# Mutating a nanobody against a HicB-like antitoxin

The target is the HicB-like antitoxin of toxin-antitoxin system domain-containing protein from Parcubacteria group bacterium GW2011_GWA2_46_9.

Target sequence: MKYRIILEQDEDGMFVAECPSLPGCVSQGKSRKEALKNIQDAIKGYLESLKKHNEPIPPSIEEEMVEVDANLKESN

Starting nanobody, numbered sequentially along the chain: QVQLVESGGGLVQPGGSLRLSCAASGFAFRYLAFSWVRQAPGEGFEWVSSIYTGGRTRDGDSAKGRFTTSRDDAKNTLYLQMSNLQPEDTGVYYCATGELTPNNLDGGSWGQGTQVTVSS

Computed backbone of the complex, before any changes:
């Protein structure tokens, strides 16, 4: 399952990760790697709690990659 | 759906202390971040603090050195310990889900608020 994460660094240098599909699901870490690990753990616990309480599970995101062959060189 | 109820507000003298509580009901408390926000009479909302999973806090300028935010995940309760209160701290104090910042107060579930009045 895949969920979108917003990751930002705050004024103290702490990395803060938020999952928008899960209201209030926010984690942090001293490094990017740590913040991503912590939000992953938080999402897992959040989803397990939703299931335990028979609440709807927000759907996993689906992303597609499209390759574009575009000639953006100047024509001079 | 998380429901939030603030309590512990009241009338205190300048220099006094007060401990606010925010009781959360519903699911997922330990996996959520929370914020405290206040509104003085006739003013807009001011971010006071946020607390993350694991207990790290971020304090707004008004809270630094005077207010301590904590959580008790076993009791599904947030706390705001306020000390050295001054008349300018008067207002309604709300708890909300999520990390709210001075530039983004949208997107949380909010309680109904608890009134704090600092007066002689």
């Amino acid at each position: 399952m895949k969920y979108r994460i917003i990751l930002e660094q705050d004024e103290d240098g702490m990395f803060v990760a938020e999952c928008p599909s899960l209201p209030g699901c926010v984690s942090q870490g001293k490094s990017r790697k740590e913040a991503l690990k912590n939000i992953q753990d938080a999402i897992k616990g959040y989803l397990e709690s939703l299931k335990k309480h028979n609440e709807p599970i927000p759907p996993s995101i689906e992303e597609e990659m499209v390759e574009v062959d575009a000639n953006l060189k100047e024509s001079n | 759906q998380v429901q939030l109820v603030e309590s512990g507000g009241g009338l205190v003298q300048p220099g006094g202390s007060l401990r606010l509580s925010c009781a959360a009901s519903g699911f997922a408390f330990r996996y959520l971040a929370f914020s405290w926000v206040r509104q003085a009479p006739g003013e807009g909302f001011e971010w006071v603090s946020s607390i993350y999973t694991g207990g790290r806090t971020r304090d707004g300028d008004s809270a630094k050195g005077r207010f301590t935010t904590s959580r008790d995940d076993a009791k599904n309760t947030l706390y705001l310990q306020m000390s050295n209160l001054q008349p300018e701290d008067t207002g309604v104090y709300y708890c909300a889900t999520g990390e709210l910042t001075p530039n983004n107060l949208d997107g949380g579930s909010w309680g109904q608020g608890t009134q704090v009045t600092v007066s002689s």

Every structure and binding outcome here is predicted, and none has been measured.

## Step 1: Arg56 to Lys

Mutating the binder's Arg56 to Lys, in CDR2, gives a design that ranks worse. The arginine forms salt bridges with target Asp10 and Asp12, touches Met14 and hydrogen-bonds to Gln28, while the mutant cannot be placed reliably. Lysine keeps the charge, so charge alone seems insufficient here. The starting sequence remains the working design.

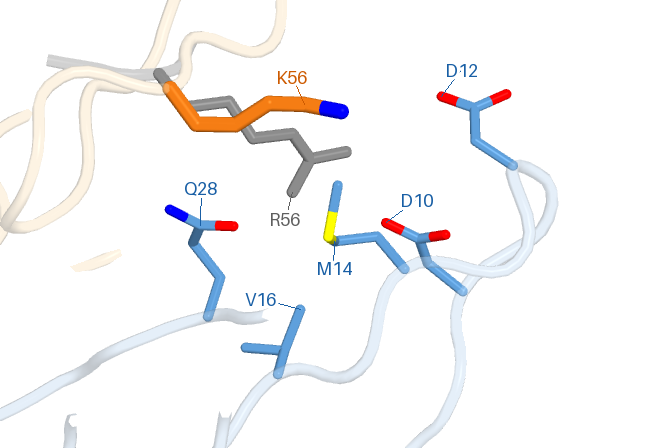
Arg56 to Lys, with the old side chain in gray, the new one in orange, and target Asp10, Asp12, Met14 and Gln28 in blue. Dashes in these pictures mark polar contacts in a single prediction; some don't hold up in repeat predictions, and the text doesn't count them.

## Step 2: Tyr31 to Asp

Changing Tyr31 to Asp in CDR1 leaves the ranking about the same, and the mutation is not kept. Tyrosine lies against the target's helical Gly45 and Tyr46, whereas aspartate only grazes target Gln28. The binder adopts a different pose, so the tie is no evidence that aspartate suits the helix.

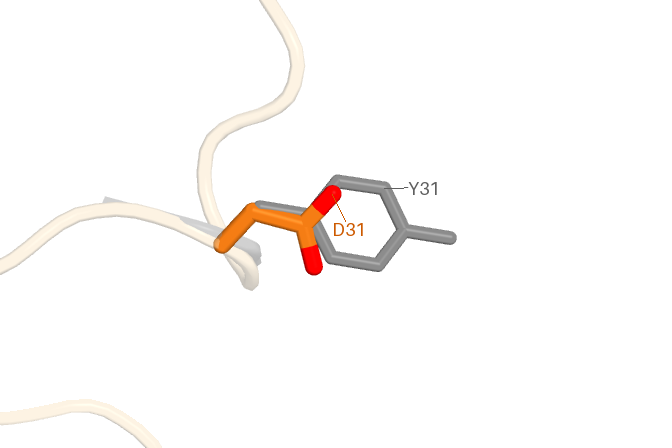
Tyr31 to Asp, with the old binder overlaid on the new pose and no target residue near enough to draw.

## Step 3: Tyr52 to Arg

With Tyr52 to Arg in CDR2, the nanobody is expected to be a weaker binder. The ring rests on Val26 and Gln28 of a target strand, and no dependable pose emerges with arginine. A flexible, charged side chain probably covers the valine less well. Tyr52 stays.

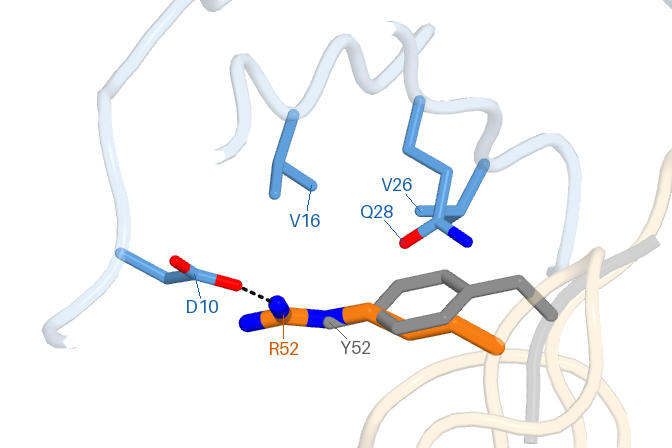
Tyr52 to Arg beside target Asp10, Val16, Val26 and Gln28.

## Step 4: Tyr31 to Leu and Arg56 to Asn

Together, Tyr31 to Leu and Arg56 to Asn rank worse and are dropped. They remove both the ring on target Gly45 and Tyr46 and the charge that pairs with target Asp10 and Asp12. The resulting complex is uncertain, and neither mutation can be blamed separately.

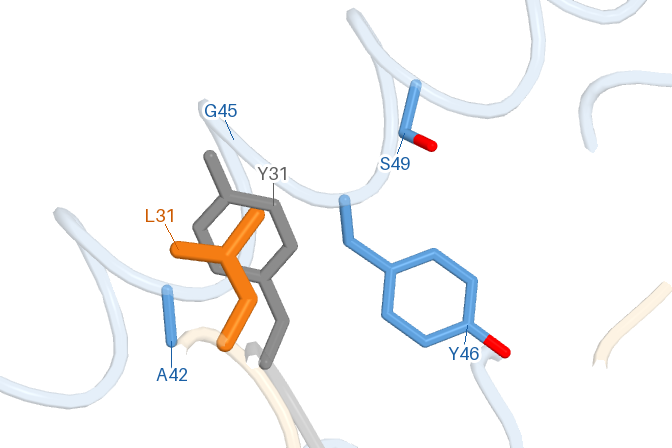
Tyr31 to Leu near target Ala42, Gly45, Tyr46 and Ser49.

## Step 5: Tyr31 to Leu and Arg56 to Gln

Pairing Tyr31 to Leu with Arg56 to Gln also ranks worse than the working design. Glutamine reaches further than asparagine but is equally neutral, and again the binder has no clear placement. The shared leucine might cover the target helix poorly, though it is never tested alone. Both mutations are discarded.

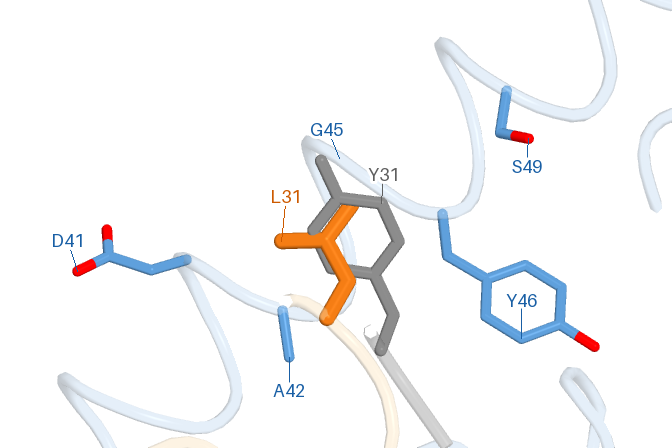
Tyr31 to Leu with target Asp41, Ala42, Gly45, Tyr46 and Ser49.

## Step 6: Arg58 to Met

Weaker binding is expected from Arg58 to Met in CDR2. Arginine makes salt bridges with target Asp10 and Glu11, while methionine's contacts cannot be read with confidence. Methionine is long but uncharged, which suggests that this acidic patch favors a positive partner. Arg58 is retained.

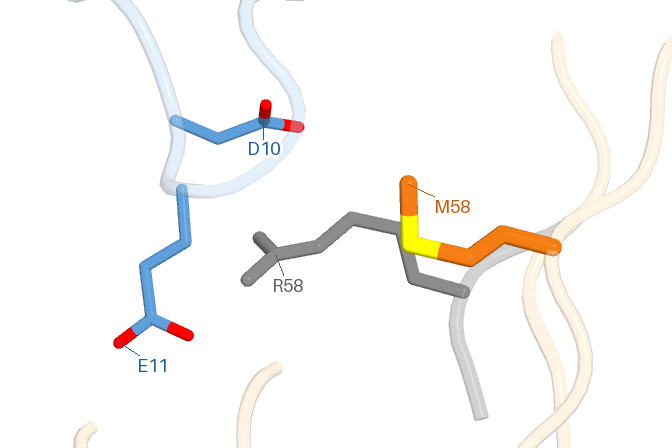
Arg58 to Met next to target Asp10 and Glu11.

## Step 7: Ala33 to His and Arg56 to Gln

The combination of Ala33 to His and Arg56 to Gln ranks worse and is set aside. Ala33, in CDR1, touches target Val26 and shares a backbone hydrogen bond with Gly24. Histidine may crowd this close approach, but there is no trustworthy pose to check, and the Arg56 side chain is replaced at the same time.

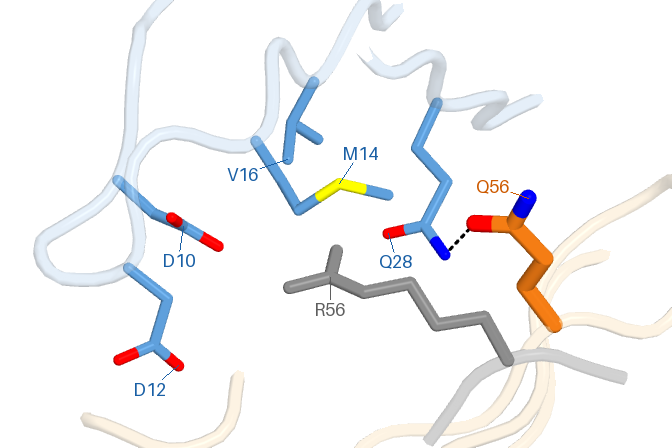
Arg56 to Gln among target Asp10, Asp12, Met14 and Gln28.

## Step 8: Arg58 to Thr and Glu99 to Tyr

A design carrying Arg58 to Thr and Glu99 to Tyr is expected to bind more weakly, so the working design is unchanged. Glu99, in CDR3, only brushes target Val16 and Val26, and the mutant's placement is unresolved. Losing the Arg58 salt bridges would fit step 6, although the bulky tyrosine could contribute too.

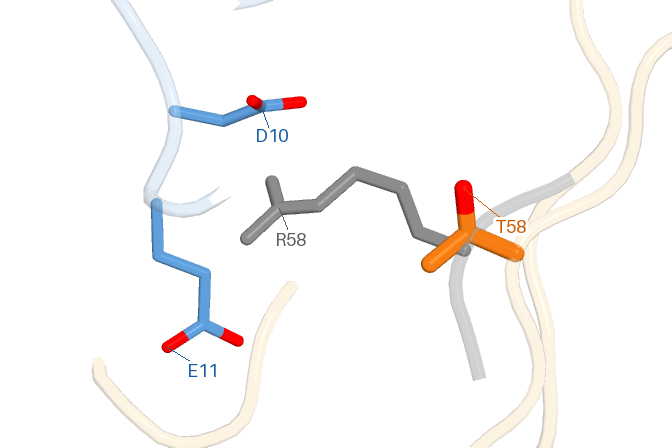
Arg58 to Thr beside target Asp10 and Glu11.

## Step 9: Arg56 to Thr and Asp106 to Asn

With Arg56 to Thr and Asp106 to Asn, the nanobody ranks better and becomes the working design. Threonine hydrogen-bonds to target Gln28, as arginine does, but gives up the salt bridges and the Met14 contact. Position 106, in CDR3, has no consistent target contact before or after.

Nearby, binder Tyr52 gains packing against target Ser27, while binder Thr53 gains a hydrogen bond to Ser27 and a backbone-to-backbone one with Val26. Binder Ala28 loses contact with target Tyr46. The compact threonine may let CDR2 settle closer to the target strand, but the improvement belongs to the pair of mutations.

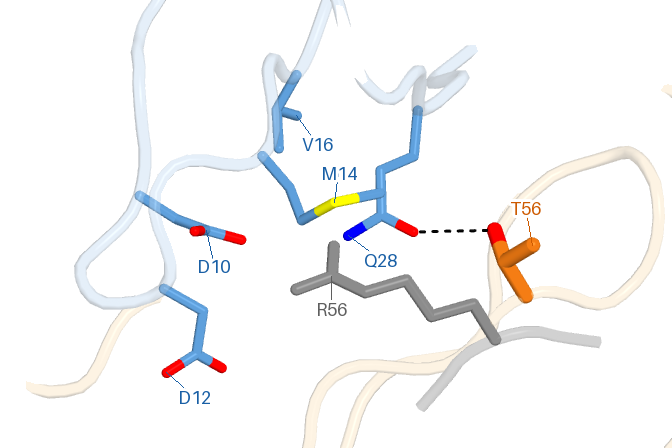
Arg56 to Thr with target Asp10, Asp12, Met14 and Gln28.

## Step 10: Ala33 to Ser

Ala33 to Ser ranks worse than the new working design and is not adopted. Alanine sits against target Val26 with its backbone bonded to Gly24, and the serine variant yields no convincing complex. The added hydroxyl is plausibly hard to accommodate in a snug, nonpolar spot.

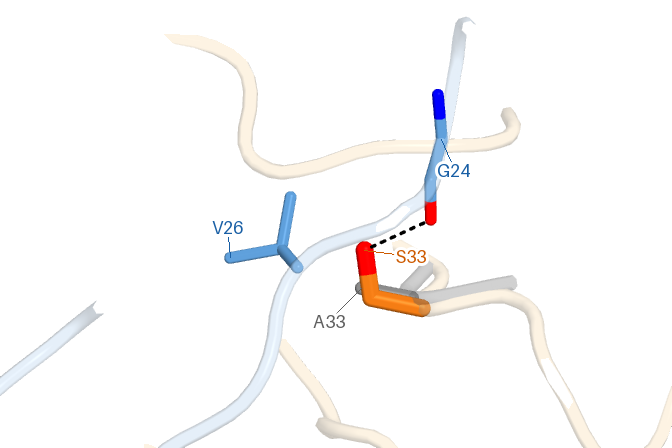
Ala33 to Ser near target Gly24 and Val26.

## Step 11: Tyr31 to Ile

After Tyr31 to Ile, the design is expected to be a much weaker binder, and tyrosine stays. Its packing on target Gly45 and Tyr46 gives way to an uncertain arrangement. Glycine leaves the helix backbone exposed, and a flat ring probably covers that surface better than branched isoleucine can.

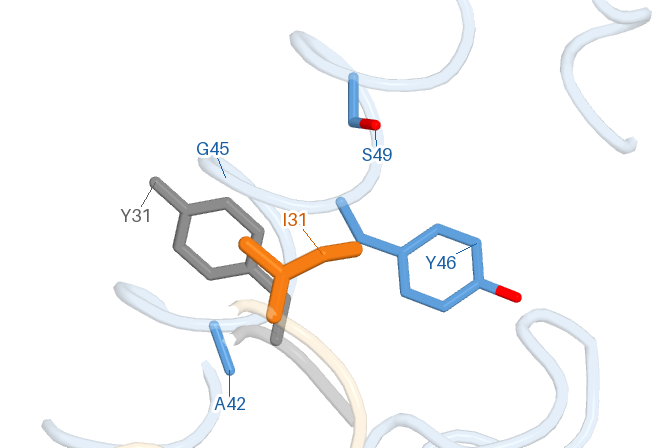
Tyr31 to Ile beside target Ala42, Gly45, Tyr46 and Ser49.

## Step 12: Phe27 to Leu

The ranking hardly moves with Phe27 to Leu in CDR1. Phenylalanine contacts target Tyr46, Leu50 and His53, and leucine keeps Tyr46 and Leu50. A smaller hydrophobic side chain therefore appears adequate, but with no gain the working design keeps Phe27.

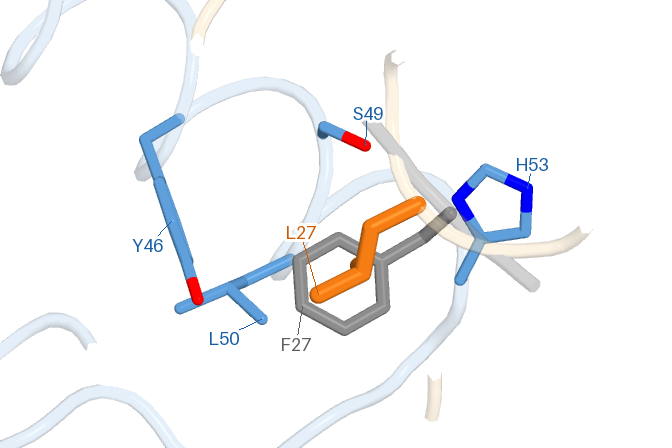
Phe27 to Leu with target Tyr46, Ser49, Leu50 and His53.

## Step 13: Phe27 to Lys

Phe27 to Lys is expected to weaken binding and is left behind. The ring's contacts with target Tyr46, Leu50 and His53 have no reliable counterpart in the mutant. Since leucine is tolerated, the likely problem is bringing a charge onto a largely hydrophobic patch.

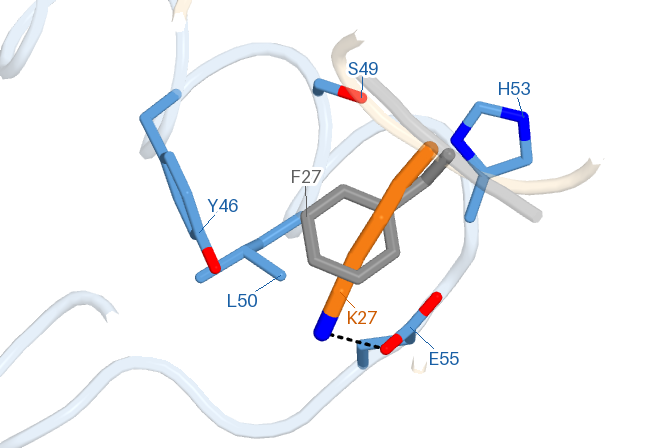
Phe27 to Lys near target Tyr46, Leu50, His53 and Glu55.

## Step 14: Phe27 to Gly and Ala33 to Thr

Combining Phe27 to Gly with Ala33 to Thr ranks far worse, and neither is kept. Glycine removes the side chain that covers target Tyr46, Leu50 and His53, while threonine adds bulk and polarity beside target Val26. Either could hurt, and the poorly defined complex cannot tell us their shares.

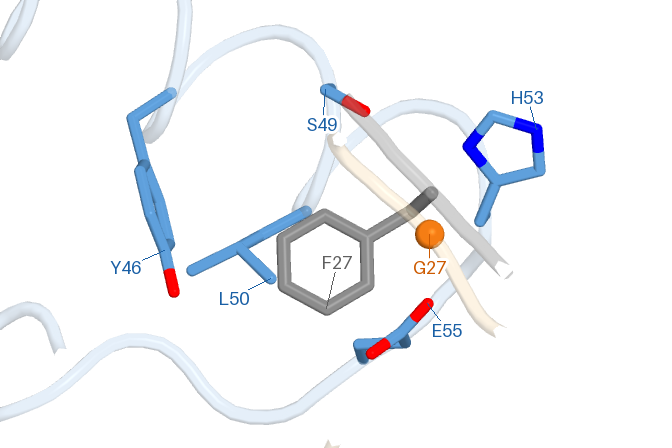
Phe27 to Gly beside target Tyr46, Leu50, His53 and Glu55.

## Step 15: Ala28 to Thr

Mutating Ala28 to Thr in CDR1 is expected to give a stronger binder, and the mutation joins the working design. Alanine only skims target Ser49, whereas threonine packs against Tyr46, perhaps filling a small gap. Binder Phe27 loses its own Tyr46 contact but gains a backbone hydrogen bond to Ser49. Across the interface, binder Arg58 loses its salt bridge to target Glu11.

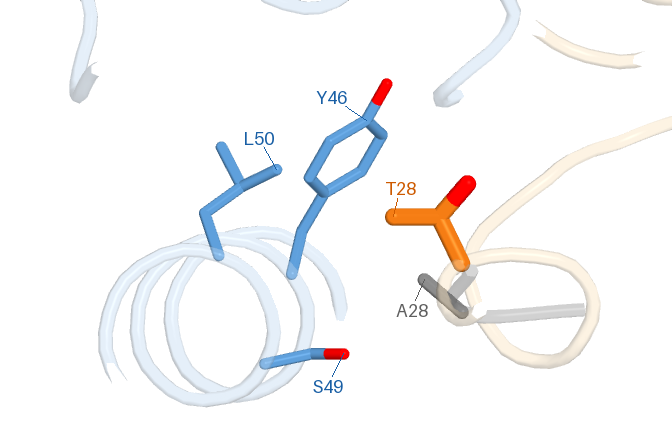
Ala28 to Thr with target Tyr46, Ser49 and Leu50.

## Step 16: Tyr31 to Trp

Tyr31 to Trp ranks better and is carried forward. Tryptophan keeps the contacts with target Gly45 and Tyr46, extends to Ala42 and hydrogen-bonds to the Gly45 backbone. Its broader ring and indole NH probably suit this exposed stretch of helix. The salt bridge between binder Arg58 and target Glu11 also returns.

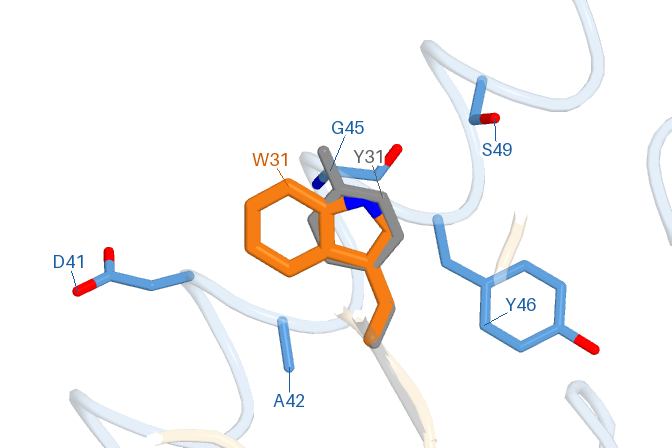
Tyr31 to Trp beside target Asp41, Ala42, Gly45, Tyr46 and Ser49.

## The final design

The best design carries Ala28 to Thr, Tyr31 to Trp, Arg56 to Thr and Asp106 to Asn. It ranks far better than the start, and its interface is predicted with moderate confidence.

Final sequence: QVQLVESGGGLVQPGGSLRLSCAASGFTFRWLAFSWVRQAPGEGFEWVSSIYTGGTTRDGDSAKGRFTTSRDDAKNTLYLQMSNLQPEDTGVYYCATGELTPNNLNGGSWGQGTQVTVSS

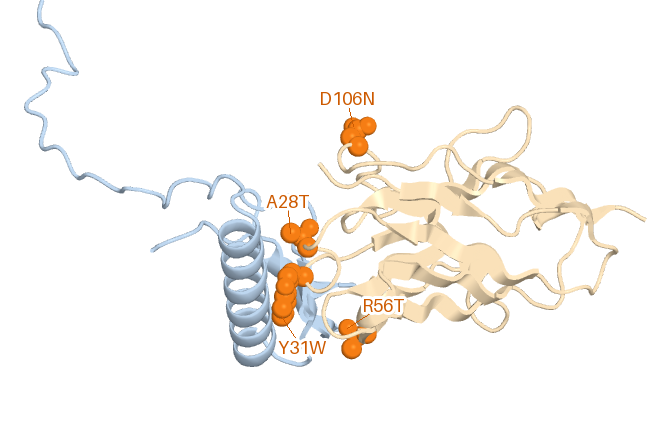
The final complex, with the target in pale blue, the binder in pale orange and the mutated side chains as orange spheres.

## What this target wants

The predictions favor an interface carried by CDR1 and CDR2. Against the target helix, they prefer a hydrophobic side chain at binder position 27 (Phe or Leu), threonine over alanine at 28, and a broad aromatic ring at 31, with Trp the best tried. Binder Leu32, never mutated, touches target Gly24 and Tyr46.

Along the target stretch from Gly24 to Gln28, they favor a small Ala33 and an aromatic Tyr52, with backbone hydrogen bonds from binder Ala33 and Thr53. A compact, hydrogen-bonding Thr56 fits here, though it is tested only alongside Asn106. Binder Arg58 supplies a positive charge for target Glu11.

The predictions disfavor Lys at 27 or 56, Ile at 31, Ser at 33, Arg at 52 and a neutral Met at 58. His or Thr at 33 and Leu at 31 also look unpromising, but that evidence comes only from paired mutations.